The surface this nanobody covers on muconolactone delta-isomerase, from Sphingomonadaceae, consists of a stretch of helix, the loop that follows it and neighbouring strands. Every structure here is computed, and every verdict on binding comes from a prediction, not a measurement.

The target sequence is: MDFMVEMEIGVPPDLDAETLADLTRRERERAVEIFEAGDFFQQVWVVPGQRSRIMICSAADAKELHETFQSLPAFPWCRFKVSPLIGQAPGAPICPVD

The starting nanobody is: DVQLVESGGGLVQAGGSLRVSCAASGRTFSLDLMGWFRQAPGKEREFVAAINLSSGSTYYADSVKGRFTISRDSAKNTVYLQMNSLKPEDTAVYYCAAAKRFLEEFIGTRKLYDYWGQGTQVTVSS

This is the structural model for those sequences.
């Protein structure tokens, strides 16, 4: 299944520099592990003027999607908005009229 | 359907400079990213540098920042790596790599890259 995911990260402003650097390193390492293990991250965009990303993710179901995000070190400070996607056949109507 | 051919490798003394080139052919219009990895004997292939083919933005591994410069000649589908202030630890086979997708967070991962050259040897003597 494919999902459109809007993600915002807001780490606590009172984290010291060493703790923030360690969190950032662990987050990157885990994201790379996920990327290398399968096809979870299909597309990632930074949204200009916001501390957010829009992603296309692929997972077997919503449970796998959720558990994958839970495995990220920064998860406690992330907000996700998830929209499940349904593929359309080529030539299908843009507007659903049936 | 994309072929990458490296050239310009060789033997150089420490502190010296060398430029390696990568010529891309085939369906090169599909590429978003080109770059360089290197592999020393007994080590895994590691990221060196990359360039976004649309924006021209450049990316470097920390170990080479300030010493290496990646550039392109879009008219010839060629990417260059200028390597200055070379050290013995820069000795490796240098591989050209190309990707159909630009995913900035994963630029340093081998899996992002769809096409690979055969490599060119760079040897830095002390």

Residues are numbered sequentially along each chain, not by an antibody scheme. The binder's contacts come from CDR3. Its F106, T109, K111 and L112 gather around the target's helix at F35, while R101, L103 and E105 reach the strand residues Q42 to V44 and R53. Each round edits the parent sequence, meaning the best design so far.

What does T109R, in CDR3, do? The modelled interaction gets stronger. Threonine rests against the target's V32 and F35. Arginine keeps that packing and also reaches E36, forming a salt bridge, which probably explains the gain even though the binder's L103 loses touch with F35. R109 joins the parent sequence.

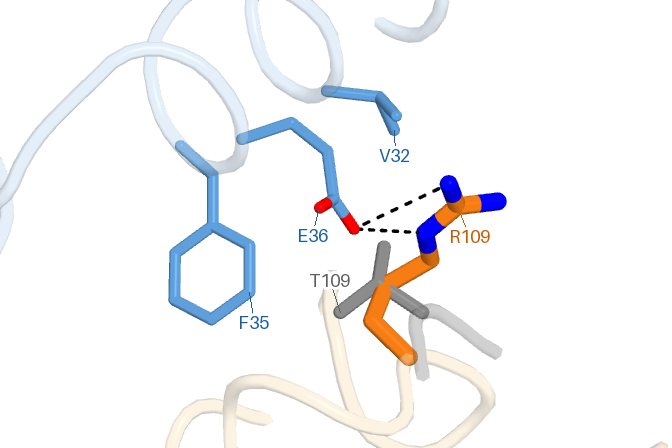
T109R beside the target's V32, F35 and E36, with the old side chain gray, the new one orange and target residues blue. Only one of the repeated predictions is pictured each time, with dashes for its possible hydrogen bonds; the description keeps to bonds found in a majority of the models.

How does M34T/L103I, in CDR1 and CDR3, fare? This variant is expected to be a stronger binder. Binder position 34 makes no lasting target contact with either side chain, and isoleucine lies against the target's Q43 and V44 as leucine did. The binder's R101 gains a hydrogen bond to the backbone of target Q42. Beta-branched isoleucine may steady the loop, but the credit cannot be divided between the edits. Both are carried forward.

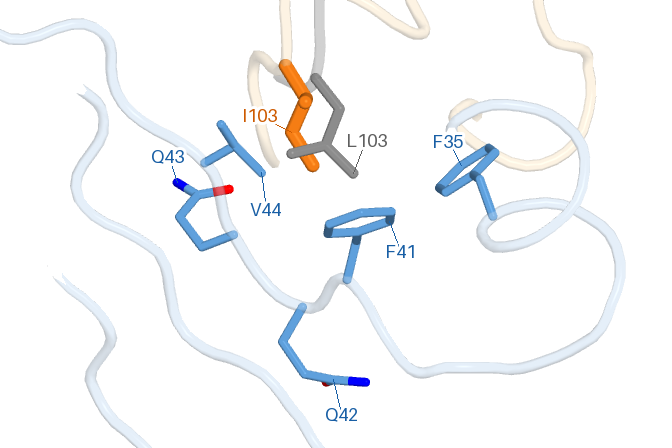
L103I with the target's F35 and F41 to V44.

What follows from L112F, in CDR3? The modelled interaction becomes much weaker. Phenylalanine leans on the target's F35 just as leucine does. Aromatic rings often pair well, and the contacts do not explain this loss. L112 stays.

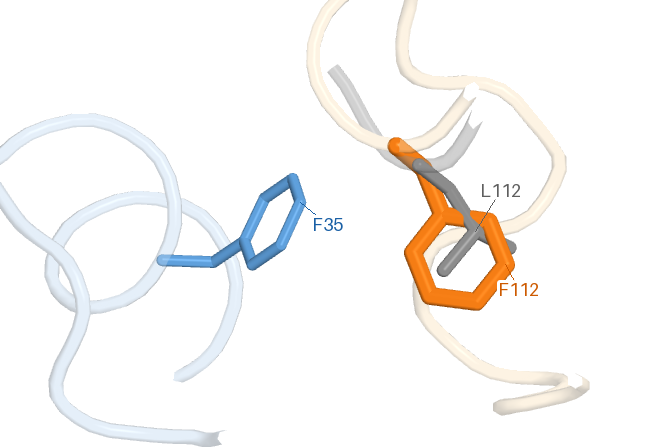
L112F next to the target's F35.

And F106L/K111R, both in CDR3? A much weaker binder is expected, and no reliable pose emerges. In the parent sequence, F106 nestles among the target's A31, V32, F35 and F41. K111 hydrogen-bonds to the backbone of F35, E36 and G38, lies against F35 and forms a salt bridge with D39. Both edits keep the chemical class but change the shape, so either could be responsible. Neither is kept.

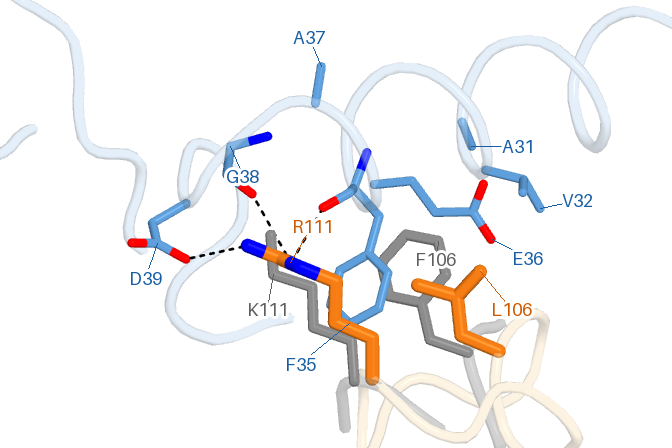
F106L/K111R with the target's A31, V32 and F35 to D39.

What happens with F29S/L33A, in CDR1? The modelled interaction strengthens. Neither position holds a steady contact with the target before or after, so the contacts offer no explanation. Trimming these hydrophobic side chains might change how CDR3 is supported, though that is conjecture. Both edits enter the parent sequence.

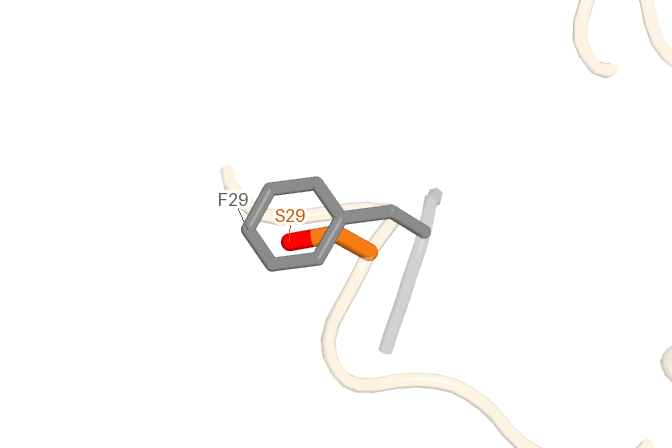
F29S, with no target residue near enough to be drawn.

Where does the CDR3 pair E105P/L112F lead? The modelled interaction is about unchanged. The binder's E105 gives up its salt bridge to the target's R53, and proline only grazes R28 and V32. The binder's E104 picks up a salt bridge with R28, while F112 sits against F35. That new bridge may offer some compensation, and F112 is evidently not costly in every setting, although the CDR1 edits also separate this round from its earlier test. The parent sequence stands.

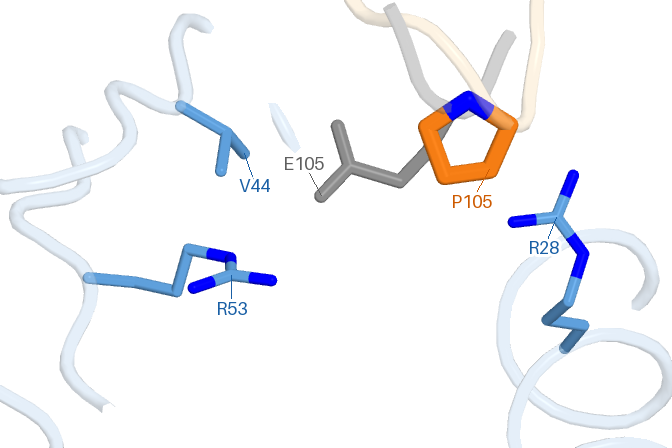
E105P with the target's R28, V44 and R53.

How about L53G/I103L, in CDR2 and CDR3? This one is expected to be a weaker binder. Binder position 53 has no persistent target contact either way, and leucine at 103 meets the target's Q43 and V44 as isoleucine does. The result fits a preference for isoleucine, but glycine could equally be loosening CDR2. Both edits are dropped.

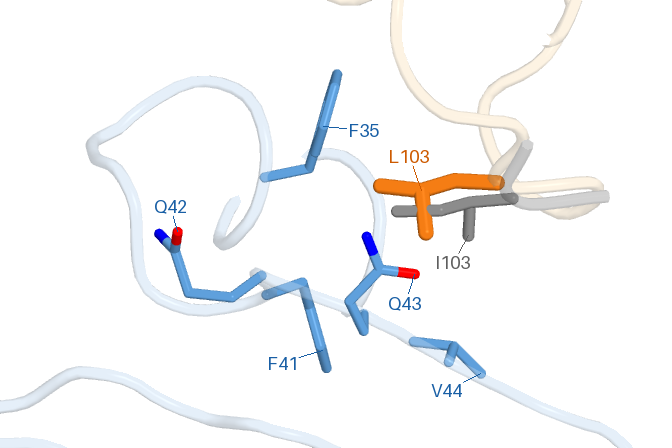
I103L with the target's F35 and F41 to V44.

What is the effect of L112W, in CDR3? The modelled interaction weakens sharply. Tryptophan still touches the target's F35, but the pose shifts. The binder's R101 trades its hydrogen bonds to the backbone of F41 and Q42 for bonding to the backbone of V44 and packing against W45. I103 loses the target's Q43, and E104 gains a salt bridge to R28. The bulky indole seems to displace the loop, and the new contacts apparently do not make up for the old. Leucine remains.

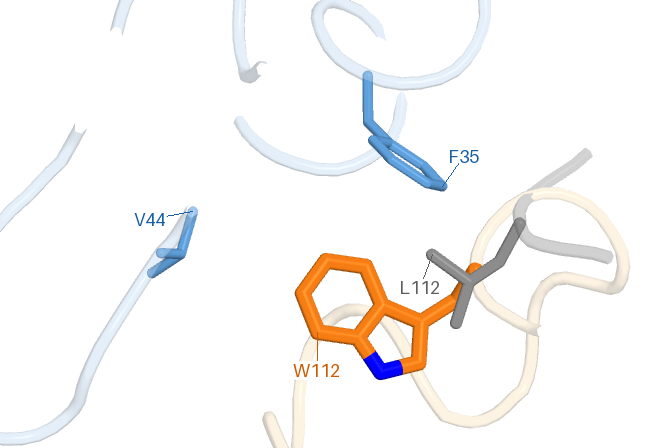
L112W with the target's F35 and V44.

What comes of F102D/R109E, in CDR3? The variant is expected to be a far weaker binder, with no trustworthy pose. F102 only brushes the target's Q43 and V44, whereas R109 covers V32 and F35 and pairs with E36. Glutamate would put a negative charge beside E36, making repulsion plausible, though aspartate at 102 may contribute too. The pair is discarded.

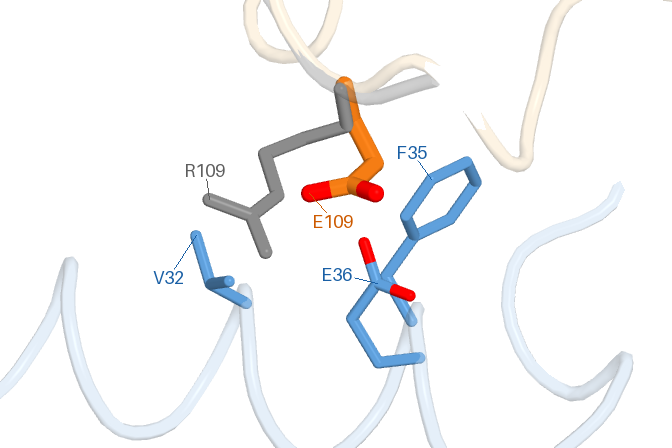
R109E laid onto the earlier design's pose, beside the target's V32, F35 and E36.

What does F106L do by itself? Again the modelled interaction is much weaker, and the binder cannot be placed with confidence. Leucine is hydrophobic but lacks the broad, flat ring that fits among the target's A31, V32, F35 and F41, so this patch appears to need shape as well as nonpolar character. This edit could suffice to explain the earlier F106L/K111R result. F106 is retained.

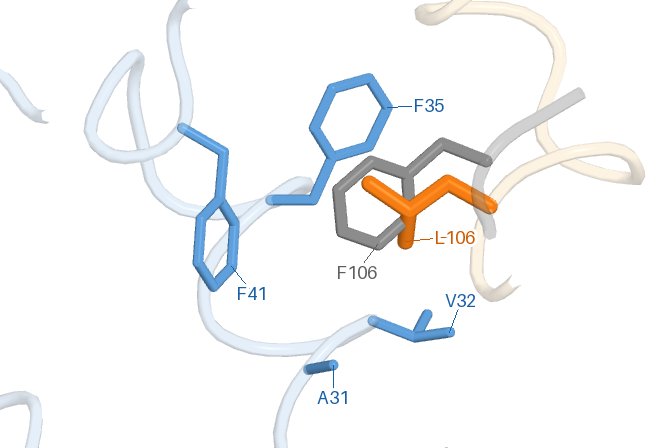
F106L among the target's A31, V32, F35 and F41.

How does the design respond to R101L, in CDR3? A far weaker binder is predicted, and no dependable pose is found. Arginine hydrogen-bonds to the backbone of the target's F41 and Q42, where the loop runs into the strand. Leucine's side chain has no donor groups and presumably leaves that backbone unpartnered. The edit is set aside.

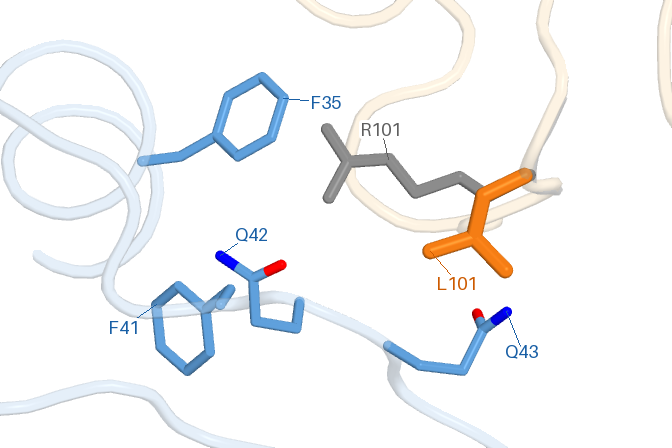
R101L laid onto the earlier design's pose, near the target's F35, F41, Q42 and Q43.

And with R101E at the same position? Here too the modelled interaction gets much weaker, leaving no credible pose. Glutamate is polar, but its carboxylate accepts hydrogen bonds, as backbone carbonyls do. The target's F41 and Q42 seem to need the donors that arginine supplies, so R101 stays.

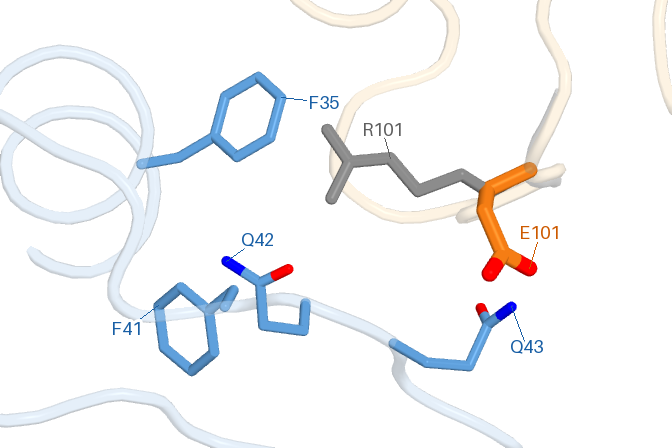
R101E laid onto the earlier design's pose, near the target's F35, F41, Q42 and Q43.

What is the result of E105S/K111R, in CDR3? The design is expected to be a much weaker binder, and its placement is uncertain. Serine cannot replace the salt bridge from E105 to the target's R53. Arginine swaps lysine's compact tip, bonded to the backbone of F35, E36 and G38, for a wide, flat group. Since E105P/L112F tolerates losing the R53 bridge, suspicion leans toward K111R, without proof. Neither edit is adopted.

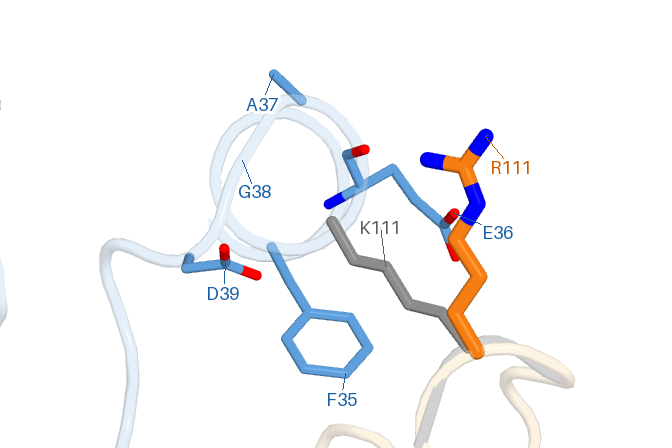
K111R laid onto the earlier design's pose, with the target's F35 to D39.

How does R101N/I103P, in CDR3, turn out? The modelled interaction is far weaker. Asparagine bonds to the target's V44 backbone and touches W45, in place of arginine's hold on F41 and Q42. Proline keeps V44 but exchanges Q43 for R53. A shorter donor and a constrained backbone may both alter how the loop meets the strand. The parent sequence is unchanged.

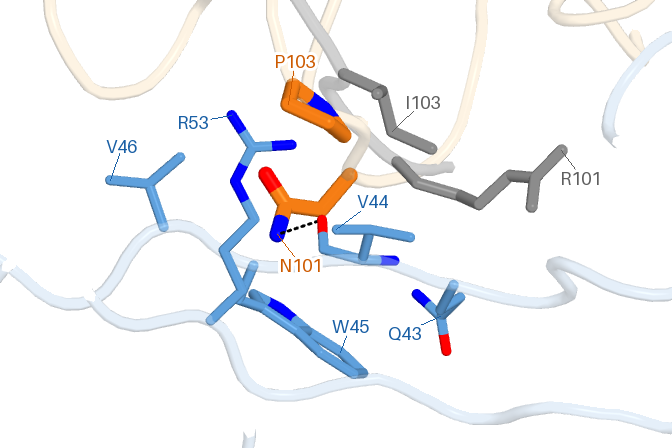
R101N/I103P, with the old binder laid onto the new pose, beside the target's Q43 to V46 and R53.

What about R101H/I103L, at the same positions? A much weaker binder is expected. Histidine hydrogen-bonds to the target's Q43 instead of the F41 and Q42 backbone, while leucine preserves the packing on Q43 and V44. Histidine's shorter reach is the likelier cause, given the other edits at 101, but I103L may add to it. Neither is carried forward.

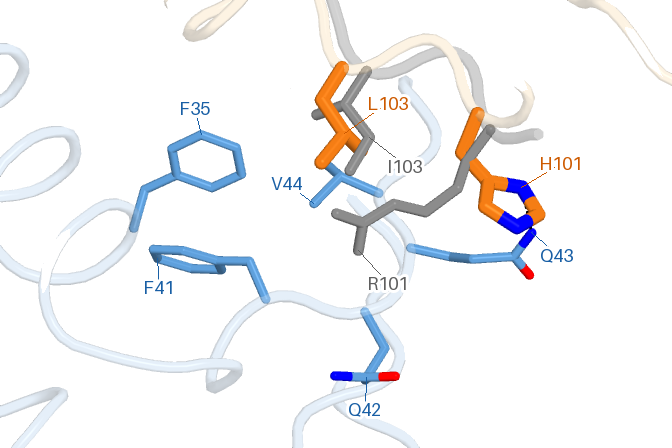
R101H/I103L with the target's F35 and F41 to V44.

What does F102I/R109L, in CDR3, bring? The modelled interaction gets weaker. Isoleucine skims the target's Q43 and V44 much as phenylalanine does. Leucine keeps V32 and F35 but loses both the packing and the salt bridge with E36. This agrees with the gain from T109R, although F102I cannot be ruled out. Both edits are left behind.

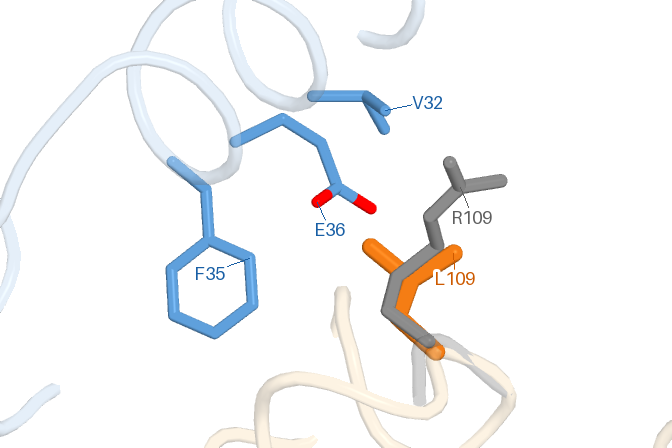
R109L beside the target's V32, F35 and E36.

How does I103T/K111R, in CDR3, compare? It is expected to be a far weaker binder. The smaller, polar threonine keeps the target's V44 but loses Q43. Arginine retains backbone hydrogen bonds to F35 and G38 and adds packing on G38 and a salt bridge with D39, yet loses the bond to the E36 backbone. A new salt bridge therefore guarantees nothing, and either edit could account for the loss. The parent sequence is kept.

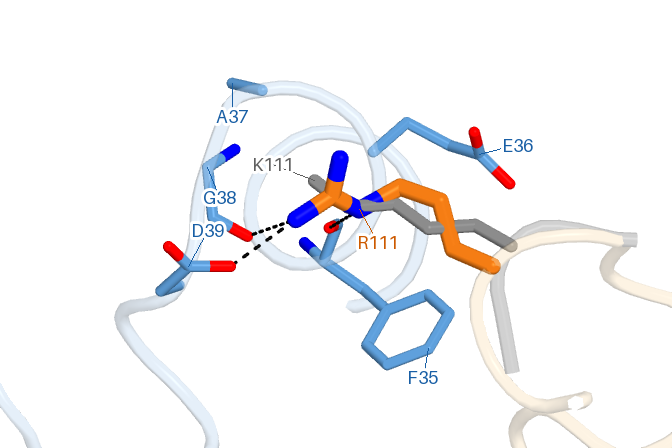
K111R with the target's F35 to D39.

The best design overall carries F29S/L33A/M34T/L103I/T109R. It is expected to be a much stronger binder than the starting nanobody, and its interface is predicted with moderate confidence.

Its sequence is: DVQLVESGGGLVQAGGSLRVSCAASGRTSSLDATGWFRQAPGKEREFVAAINLSSGSTYYADSVKGRFTISRDSAKNTVYLQMNSLKPEDTAVYYCAAAKRFIEEFIGRRKLYDYWGQGTQVTVSS

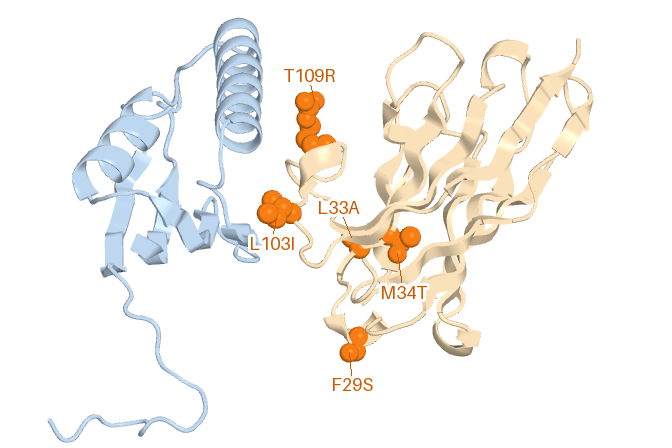
The whole final complex, with the target pale blue, the binder pale orange and side chains that differ from the start as orange spheres.

Against this target, the predictions favor a CDR3 that surrounds F35 and holds the nearby backbone. The clearest preferences are binder R101, donating hydrogen bonds to the target's F41 and Q42, and binder F106, whose ring fits among A31, V32, F35 and F41. Arginine at 109 adds a positive charge for the target's E36, and leucine at 112 suits F35. With less certainty, since they are changed only in paired edits, the predictions also favor isoleucine at 103 against Q43 and V44 and lysine at 111 against the helix end. The bridge from binder E105 to target R53 looks more negotiable, and smaller CDR1 side chains are favored for reasons the contacts do not reveal. The changes to avoid are replacing R101, losing the ring at 106, putting tryptophan or, in most settings, phenylalanine at 112, and probably placing an acid at 109 or arginine at 111.